# Fitting a helical minibinder to a Borrelia lipoprotein

An aspartate flanked by phenylalanines marks this site on the Borrelia virulent strain associated lipoprotein, placing a negative charge amid aromatic rings. The starting design, an 86-residue minibinder, meets the site with its second and third helices.

Target sequence: MKNNIILCMCVFLLLNSCTANHDTKPEIKKHVDKTKNEYINEIKNLIATTKESIDKRKLLQAKPVDQNLVNDKNNKKVFEIDKRAFDFINSFLTDDEFNKFSTIFHKTKLKSPGKVLNSIAILELNIEQVINHLDLKKETLDKANTSDLENIKNSLEKLFSIRNFFSTIIKRILLDHQNNENSIKLDDSKSETYFNTIYNQFNEKNKKVRNLKKTILSMPIPAL

Starting binder: SKKEREKMLKELLKLAKKVEKTLKKDPKEGEKLFQELKKKLDKHNKEIEKAVKNDPKAQEEFNKLMGELFKIYFVRHAIIKAKNAQ

A model of the two together, with the target as the first chain:
């Protein structure tokens, strides 16, 4: 049975941010004992859940969009890039939260919020490219070796952890604006600095996303 | 060619602001203008990419355009939700 990716991501973030047990005996649970079939099933589940989430967001927009998400010509279209940021933000906010978030952007004439939106679109494009690549190869995953499948699965988990970081920061923007933290509600200079700081964090994470995408796309999965 | 690209981005930004304003007053006419904006963005996609990559002033105008596109998506989302609630 598949899990709701958004719900799983929220639980995962809480575990990582609330209780930083460290360091002593951390991460080691059971990193090598999975069978090849378990990795294949986990990868296929992530593919299916992500595509289902993407499809549901597109239905909410009421108009069909170009289904060719892996086409490099489409990844640079201004309209499609900005729409990805909108779809992502809308996917984990309640209607009330989304209305409040939109109010923040309606009232600002600053350039740094646009940079933040662009960074979100870049994240989502890269994740979609990875998912579409793996979906095209899902029927031949059994022909890849177990070590490569493990690397793909671990890289996917890191990608979704970064995606969770983005959604957490977006929810933080709502709280900070509502509470006027750092005077972002009333002071354009401080608001520009606030959003530029977020842009720098997102840009750094997107460097990691591009590297994770490179890793996944480089794994030798035989063609069908 | 640099000045042409900057002028193009400013014209796109003006059209985007008009789309948002028109959608709020007359959703049918606003949607028509939105489709025109979408066609112009698609037509000029490579020139926008060039301008943004090589020109800090164009980068600034593009970031404003991204913000306006988000505002348009929000208004369209609200209209679509209002229709679906009927």
């Amino acid at each position: 049975m598949k899990n709701n990716i958004i719900l799983c991501m929220c639980v995962f973030l809480l575990l990582n941010s609330c209780t930083a047990n460290h360091d002593t005996k951390p991460e080691i649970k059971k990193h090598v004992d999975k069978t090849k079939n378990e990795y294949i099933n986990e990868i296929k589940n992530l593919i299916a859940t992500t595509k289902e989430s993407i499809d549901k967001r597109k239905l909410l927009q009421a108009k069909p969009v170009d289904q060719n998400l892996v086409n490099d010509k489409n990844n640079k279209k201004v309209f499609e890039i900005d729409k990805r940021a909108f779809d992502f933000i809308n996917s984990f906010l309640t209607d009330d939260e989304f209305n409040k978030f939109s109010t923040i952007f309606h009232k600002t004439k600053l350039k740094s919020p646009g940079k933040v939106l662009n960074s979100i679109a870049i994240l989502e494009l890269n994740i979609e490219q990875v998912i579409n690549h793996l979906d095209l190869k899902k029927e031949t995953l059994d022909k890849a070796n177990t070590s490569d499948l493990e690397n793909i699965k671990n890289s996917l988990e890191k990608l979704f952890s970064i995606r969770n970081f983005f959604s957490t920061i977006i929810k933080r923007i709502l709280l900070d604006h509502q509470n006027n933290e750092n005077s972002i509600k009333l002071d354009d200079s401080k608001s520009e600095t606030y959003f530029n700081t977020i842009y720098n964090q997102f840009n750094e994470k997107n460097k990691k996303v591009r590297n994770l995408k490179k890793t996944i796309l480089s794994m030798p999965i035989p063609a069908l | 060619s640099k000045k042409e690209r900057e002028k193009m981005l400013k014209e796109l930004l003006k059209l985007a602001k008009k789309v948002e304003k028109t959608l709020k007053k007359d959703p049918k006419e606003g949607e028509k203008l939105f489709q025109e904006l979408k066609k112009k963005l698609d037509k000029h996609n490579k020139e926008i990419e060039k301008a943004v990559k090589n020109d800090p002033k164009a980068q600034e105008e593009f970031n404003k355009l991204m913000g306006e596109l988000f505002k348009i998506y929000f208004v369209r989302h609200a209209i679509i939700k209002a229709k679906n609630a009927q």

Every structure and binding outcome described here is computed rather than measured. Each candidate edits the current lead, initially the starting design, and residues belong to the binder unless marked as the target's.

## 1. L69K

L69, in the third helix, rests against target D82. Binding after L69K is predicted to be weaker. The candidate has no reliable placement on the target, so a nearby opposite charge apparently does not make up for losing leucine's compact, nonpolar shape.

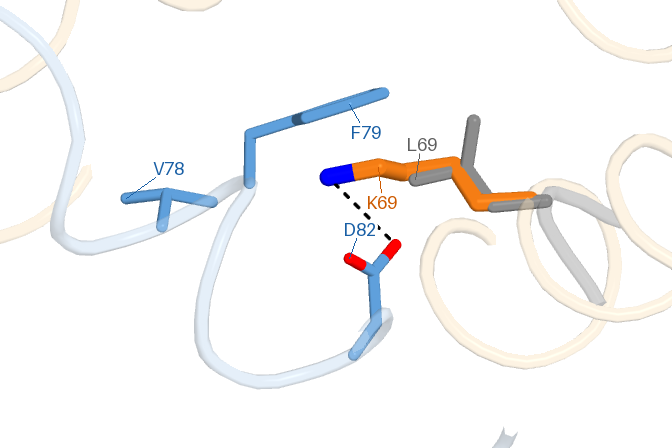
L69K, with the old side chain gray, the new one orange, and target V78, F79 and D82 blue. The close-ups each come from a single predicted structure, whose polar contacts are dashed; the description keeps to bonds found in a majority of the models.

## 2. K38R/M66K

K38, in the second helix, touches target F79, while M66, in the third, meets target D82 and L117. With K38R/M66K, predicted binding holds roughly steady versus the current lead, which stays in place. The geometry is too uncertain to show what either new side chain does.

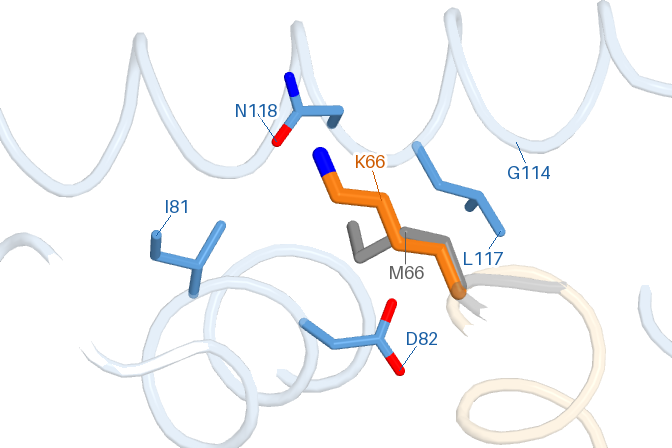
M66K laid onto the earlier pose, with target D82, L117 and N118.

## 3. N45Y/N63Q

N45 lies against target K77 and hydrogen-bonds to the backbone of target V78; N63 touches target K111. On this prediction, N45Y/N63Q would make binding weaker. No dependable arrangement emerges. Losing the hydrogen bond may matter, but the two edits cannot be separated.

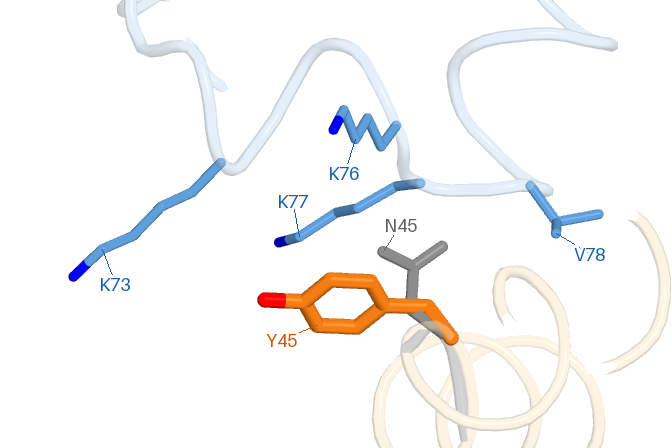
N45Y laid onto the earlier pose, near target K77 and V78.

## 4. F70W/I80Q

F70 sits in a hydrophobic patch formed by target F86, I89, F101, F105 and L117, and I80 touches target Q61. Bottom line on F70W/I80Q: poorer predicted binding. The new contacts are unresolved. Tryptophan may be too large for the patch, although the polar glutamine could also contribute.

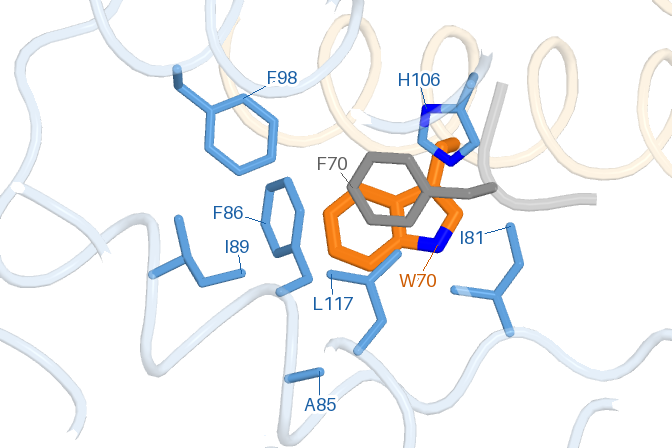
F70W among target F86, I89, F98 and L117.

## 5. N63W/M66W

N63 and M66 lie a helical turn apart, the first against target K111 and the second against target D82 and L117. Binding after N63W/M66W is expected to be weaker. The binder finds no clear seat, perhaps because two bulky rings crowd this partly charged surface.

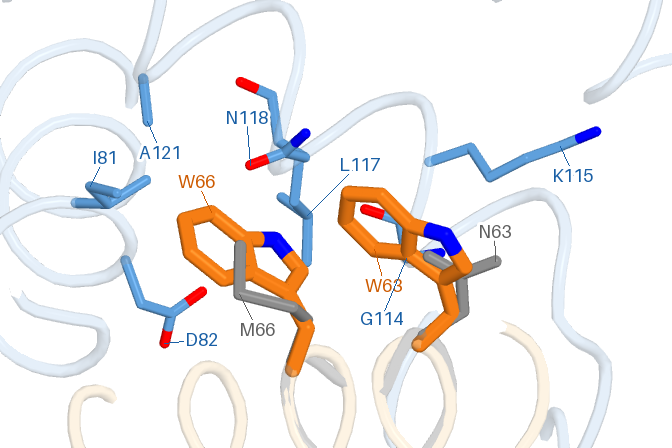
N63W/M66W laid onto the earlier pose, with target D82, G114, L117 and N118.

## 6. F62N/V75L

F62 leans on target V78, whereas V75 has no consistent partner. With F62N/V75L, modelled binding deteriorates versus the current lead. The placement is uncertain, but trading an aromatic ring for a small amide plausibly removes nonpolar packing, either at the interface or within the binder.

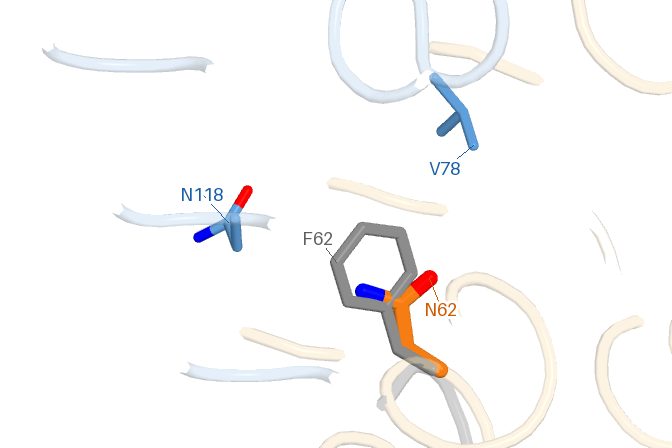
F62N laid onto the earlier pose, with target V78 and N118.

## 7. L41H/Y73P

L41 grazes target F79, while Y73 stretches across target F79, D82, K83 and F86. On this prediction, L41H/Y73P would make binding weaker. No well-defined complex results. Proline is a reasonable suspect, since it removes the ring and cannot donate a helical backbone hydrogen bond, but histidine may share the blame.

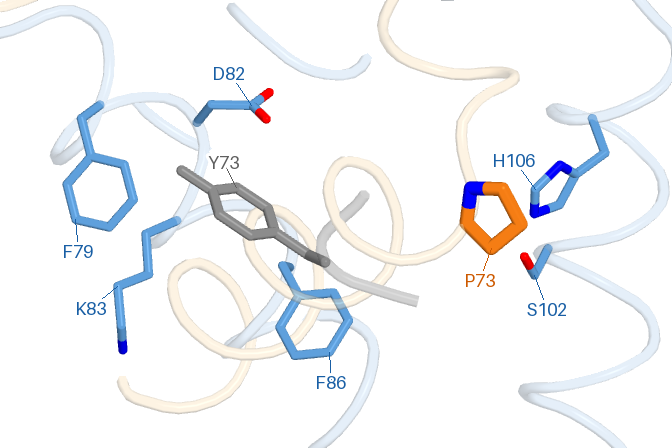
Y73P laid onto the earlier pose, with target F79, D82, K83 and F86.

## 8. F34L/N45R

F34 meets target F79, and N45 engages target K77 and V78 in the same loop. Bottom line on F34L/N45R: poorer computed binding, so the starting design remains the lead. Without a trustworthy structure, reduced aromatic contact and a positive charge near the target's lysines are only possible explanations.

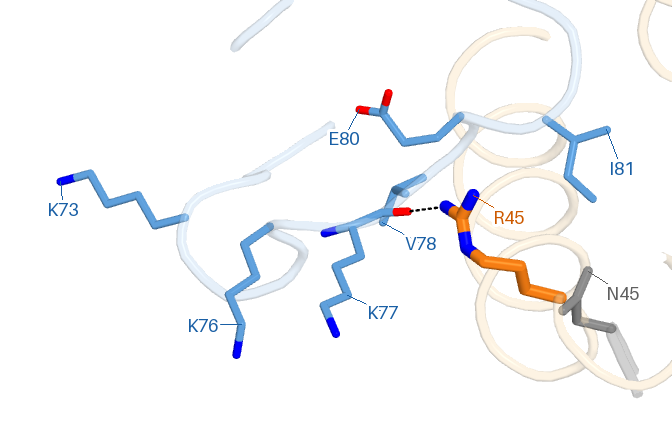
N45R near target K73, K76, K77 and V78.

## 9. N63Y/M66K

N63 touches only target K111, and M66 offers an uncharged side chain to target D82 and L117. Binding after N63Y/M66K is predicted to be stronger, and this candidate becomes the current lead.

Y63 spreads over target K111, G114, K115 and N118. K66 forms a salt bridge with target D82, touches target G114 and hydrogen-bonds to target N118. Elsewhere, D42 reaches target K77. Broad ring contact beside a charge pair probably explains the gain. M66K brings no predicted benefit alongside K38R in candidate 2, so its value may depend on its partner; neither edit is tested alone.

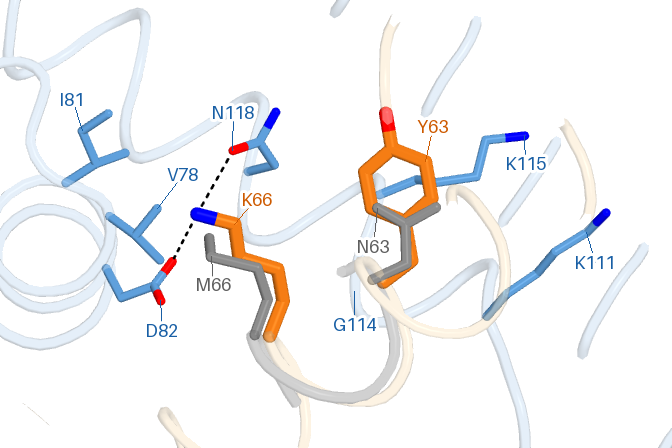
N63Y/M66K with target D82, K111, G114, K115 and N118.

## 10. K81E

In the current lead, K81, near the end of the third helix, forms a salt bridge with target D95. With K81E, predicted binding deteriorates versus that lead. Glutamate puts a negative charge beside the aspartate, while E60 loses target K111 and K71 loses target F105. Turning attraction into repulsion is the likely cause.

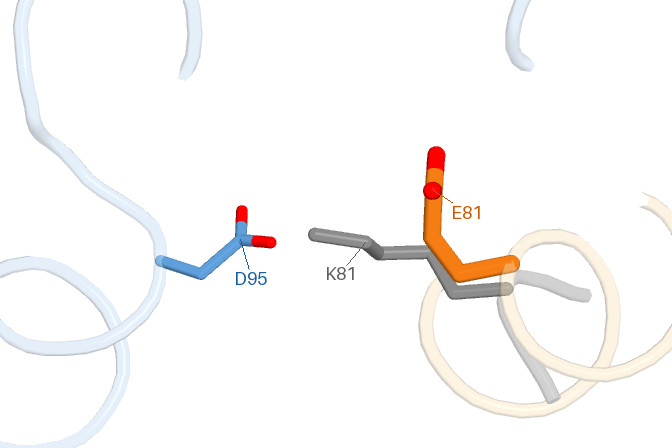
K81E beside target D95.

## 11. K38Y/L41F

K38 rests on target F79, and L41 brushes target V78 and F79. On this prediction, K38Y/L41F would make binding stronger, and both edits carry forward.

The binder shifts, with Y38 lying along target N74, K77 and V78 and F41 making no consistent target contact. I48 leaves target V78, and K66 loses its hydrogen bond to target N118. Wider coverage of the loop may outweigh these losses, though F41 could also help by altering how the helices pack.

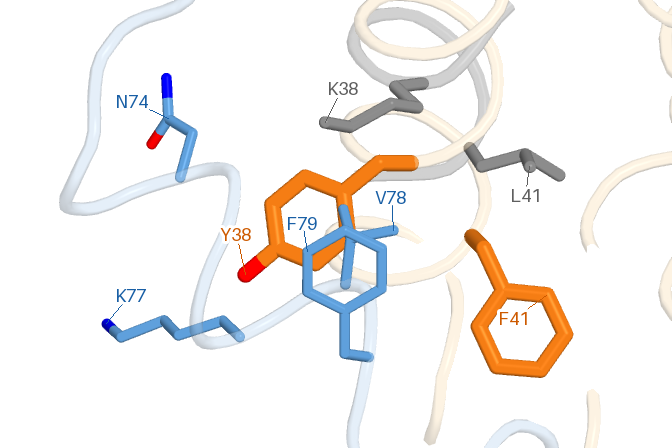
K38Y/L41F with target N74, K77, V78 and F79.

## 12. K28Y/G67E

K28 has no regular partner, and G67 lies just within reach of target F105, G114 and L117. Bottom line on K28Y/G67E: much poorer predicted binding.

Y28 meets target D66 and L69, and K32 also reaches target L69. E67 touches target P113 and G114, hydrogen-bonding to the latter's backbone. However, Y63 loses target K111, K64 loses target K109, and K66 loses target G114. These losses cluster near position 67, suggesting that glycine permits a close approach that glutamate obstructs.

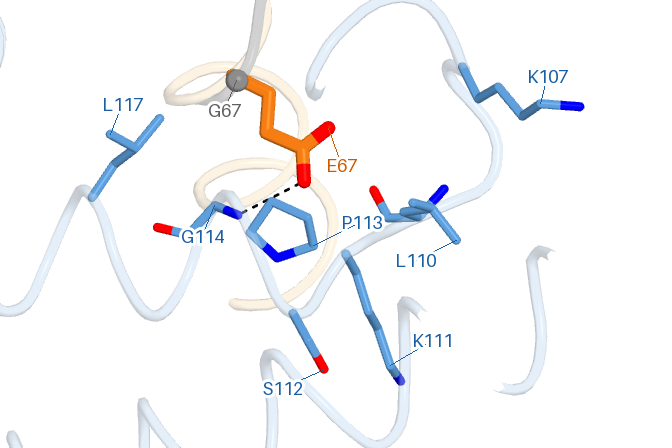
G67E with target K111, P113, G114 and L117.

## 13. Y38Q/F74D

Y38 covers target N74, K77 and V78, while F74 sits against target F98, N99 and S102. Binding after Y38Q/F74D is predicted to be far weaker. The candidate cannot be placed reliably. Removing rings from both contacting helices probably costs packing, and aspartate is a poor match for the nonpolar target F98.

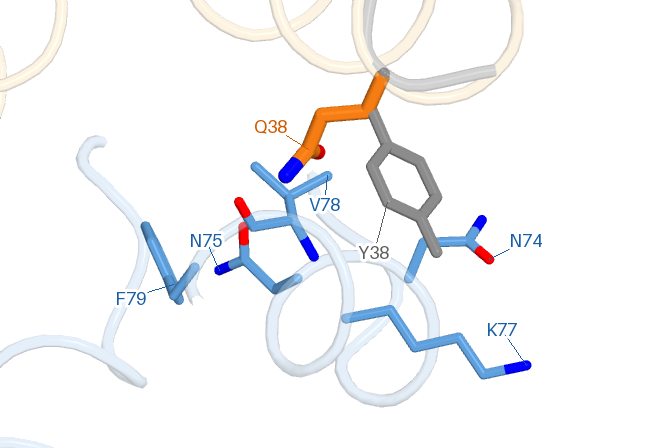
Y38Q laid onto the earlier pose, with target N74, K77, V78 and F79.

## 14. D42H

D42, in the second helix, no longer has a consistent target contact. With D42H, computed binding improves over the current lead, and the edit is kept. H42 has no regular partner either, while Y38 loses target N74 and Y73 loses target D82. The contacts do not explain this gain.

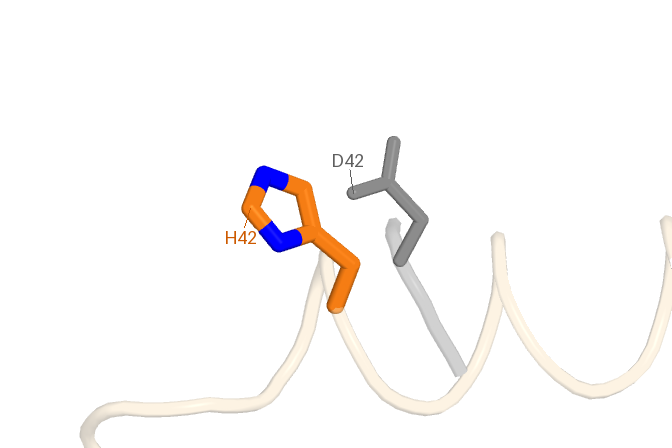
D42H, with no target residue close enough to draw.

## 15. Y63D/F74D

Y63 spans target K111, G114, K115 and N118, and F74 meets target F98, N99 and S102. On this prediction, Y63D/F74D would make binding far weaker. No credible arrangement emerges; short, charged aspartates probably cannot replace the rings. F74D also features in candidate 13, which casts suspicion on it without isolating it.

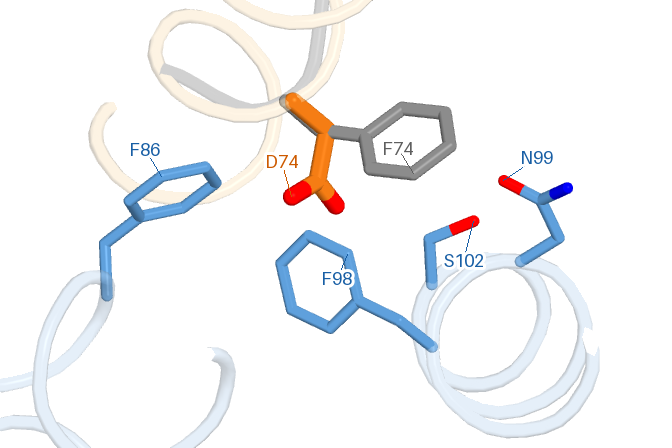
F74D laid onto the earlier pose, with target F86, F98, N99 and S102.

## 16. K64E/R76M

K64 lies along target K109 and K111, and R76 skims target Q61, K63 and V65. Bottom line on K64E/R76M: much poorer modelled binding.

E64 finds no lasting contact despite the nearby target lysines, and M76 only brushes target Q61 and L69. The binder moves: K71 gains a hydrogen bond to the backbone of target F105, but L37 and F41 lose target F79, and Y38 loses target V78. This loosening of the second helix may account for the decline.

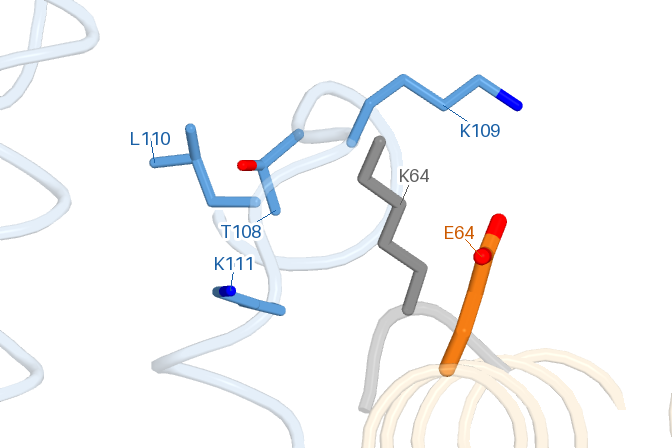
K64E with target T108, K109, L110 and K111.

## 17. E60D/K71L

E60 touches target K111, and K71 meets target F105 and T108. Binding after E60D/K71L is predicted to be stronger, and both edits are kept.

D60 forms a salt bridge with target K111, L71 settles against target S102, F105 and H106, and K17 in the first helix reaches target T108. The shorter acid may position its charge better, and leucine probably suits the aromatic surface, though their separate contributions are unknown.

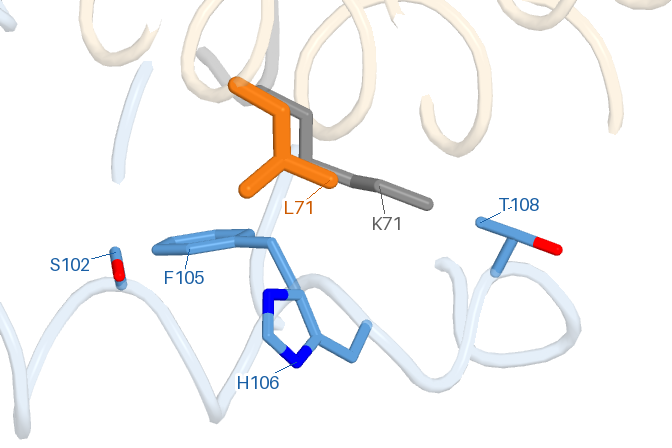
K71L with target S102, F105, H106 and T108.

## The final design

Candidate 17 is the best overall, carrying K38Y/L41F/D42H/E60D/N63Y/M66K/K71L. Its predicted binding is far better than that of the starting design, and its interface is modelled with confidence.

Final binder: SKKEREKMLKELLKLAKKVEKTLKKDPKEGEKLFQELYKKFHKHNKEIEKAVKNDPKAQDEFYKLKGELFLIYFVRHAIIKAKNAQ

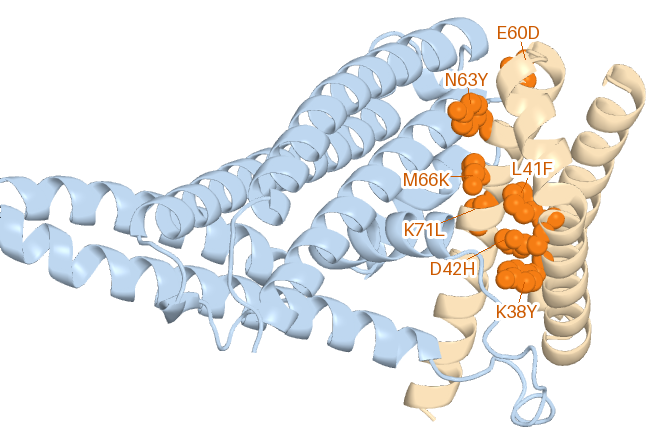
The final complex, with the target pale blue, the binder pale orange and the side chains that differ from the start as orange spheres.

## What this target wants from a binder

The predictions favor an aromatic and nonpolar face on the third helix. F70, L71, Y73 and F74 cover the surface around target F86, F98 and F105, with L69 beside target F79 and Y63 over target G114. On the second helix, F34, L37, Y38 and F41 gather around target F79.

Around this core, they favor well-placed charges: K66 with target D82, K81 with target D95, and D60 with target K111. Histidine at 42 is also preferred to aspartate, for reasons the contacts leave open.

Single edits argue against lysine at 69 and glutamate at 81. Less directly, paired edits warn against acids at 63, 64, 67 and 74, proline at 73, and tryptophan at 70 or at both 63 and 66. In these models, an opposite charge nearby is not enough: a charged side chain appears to help only when the surrounding packing survives.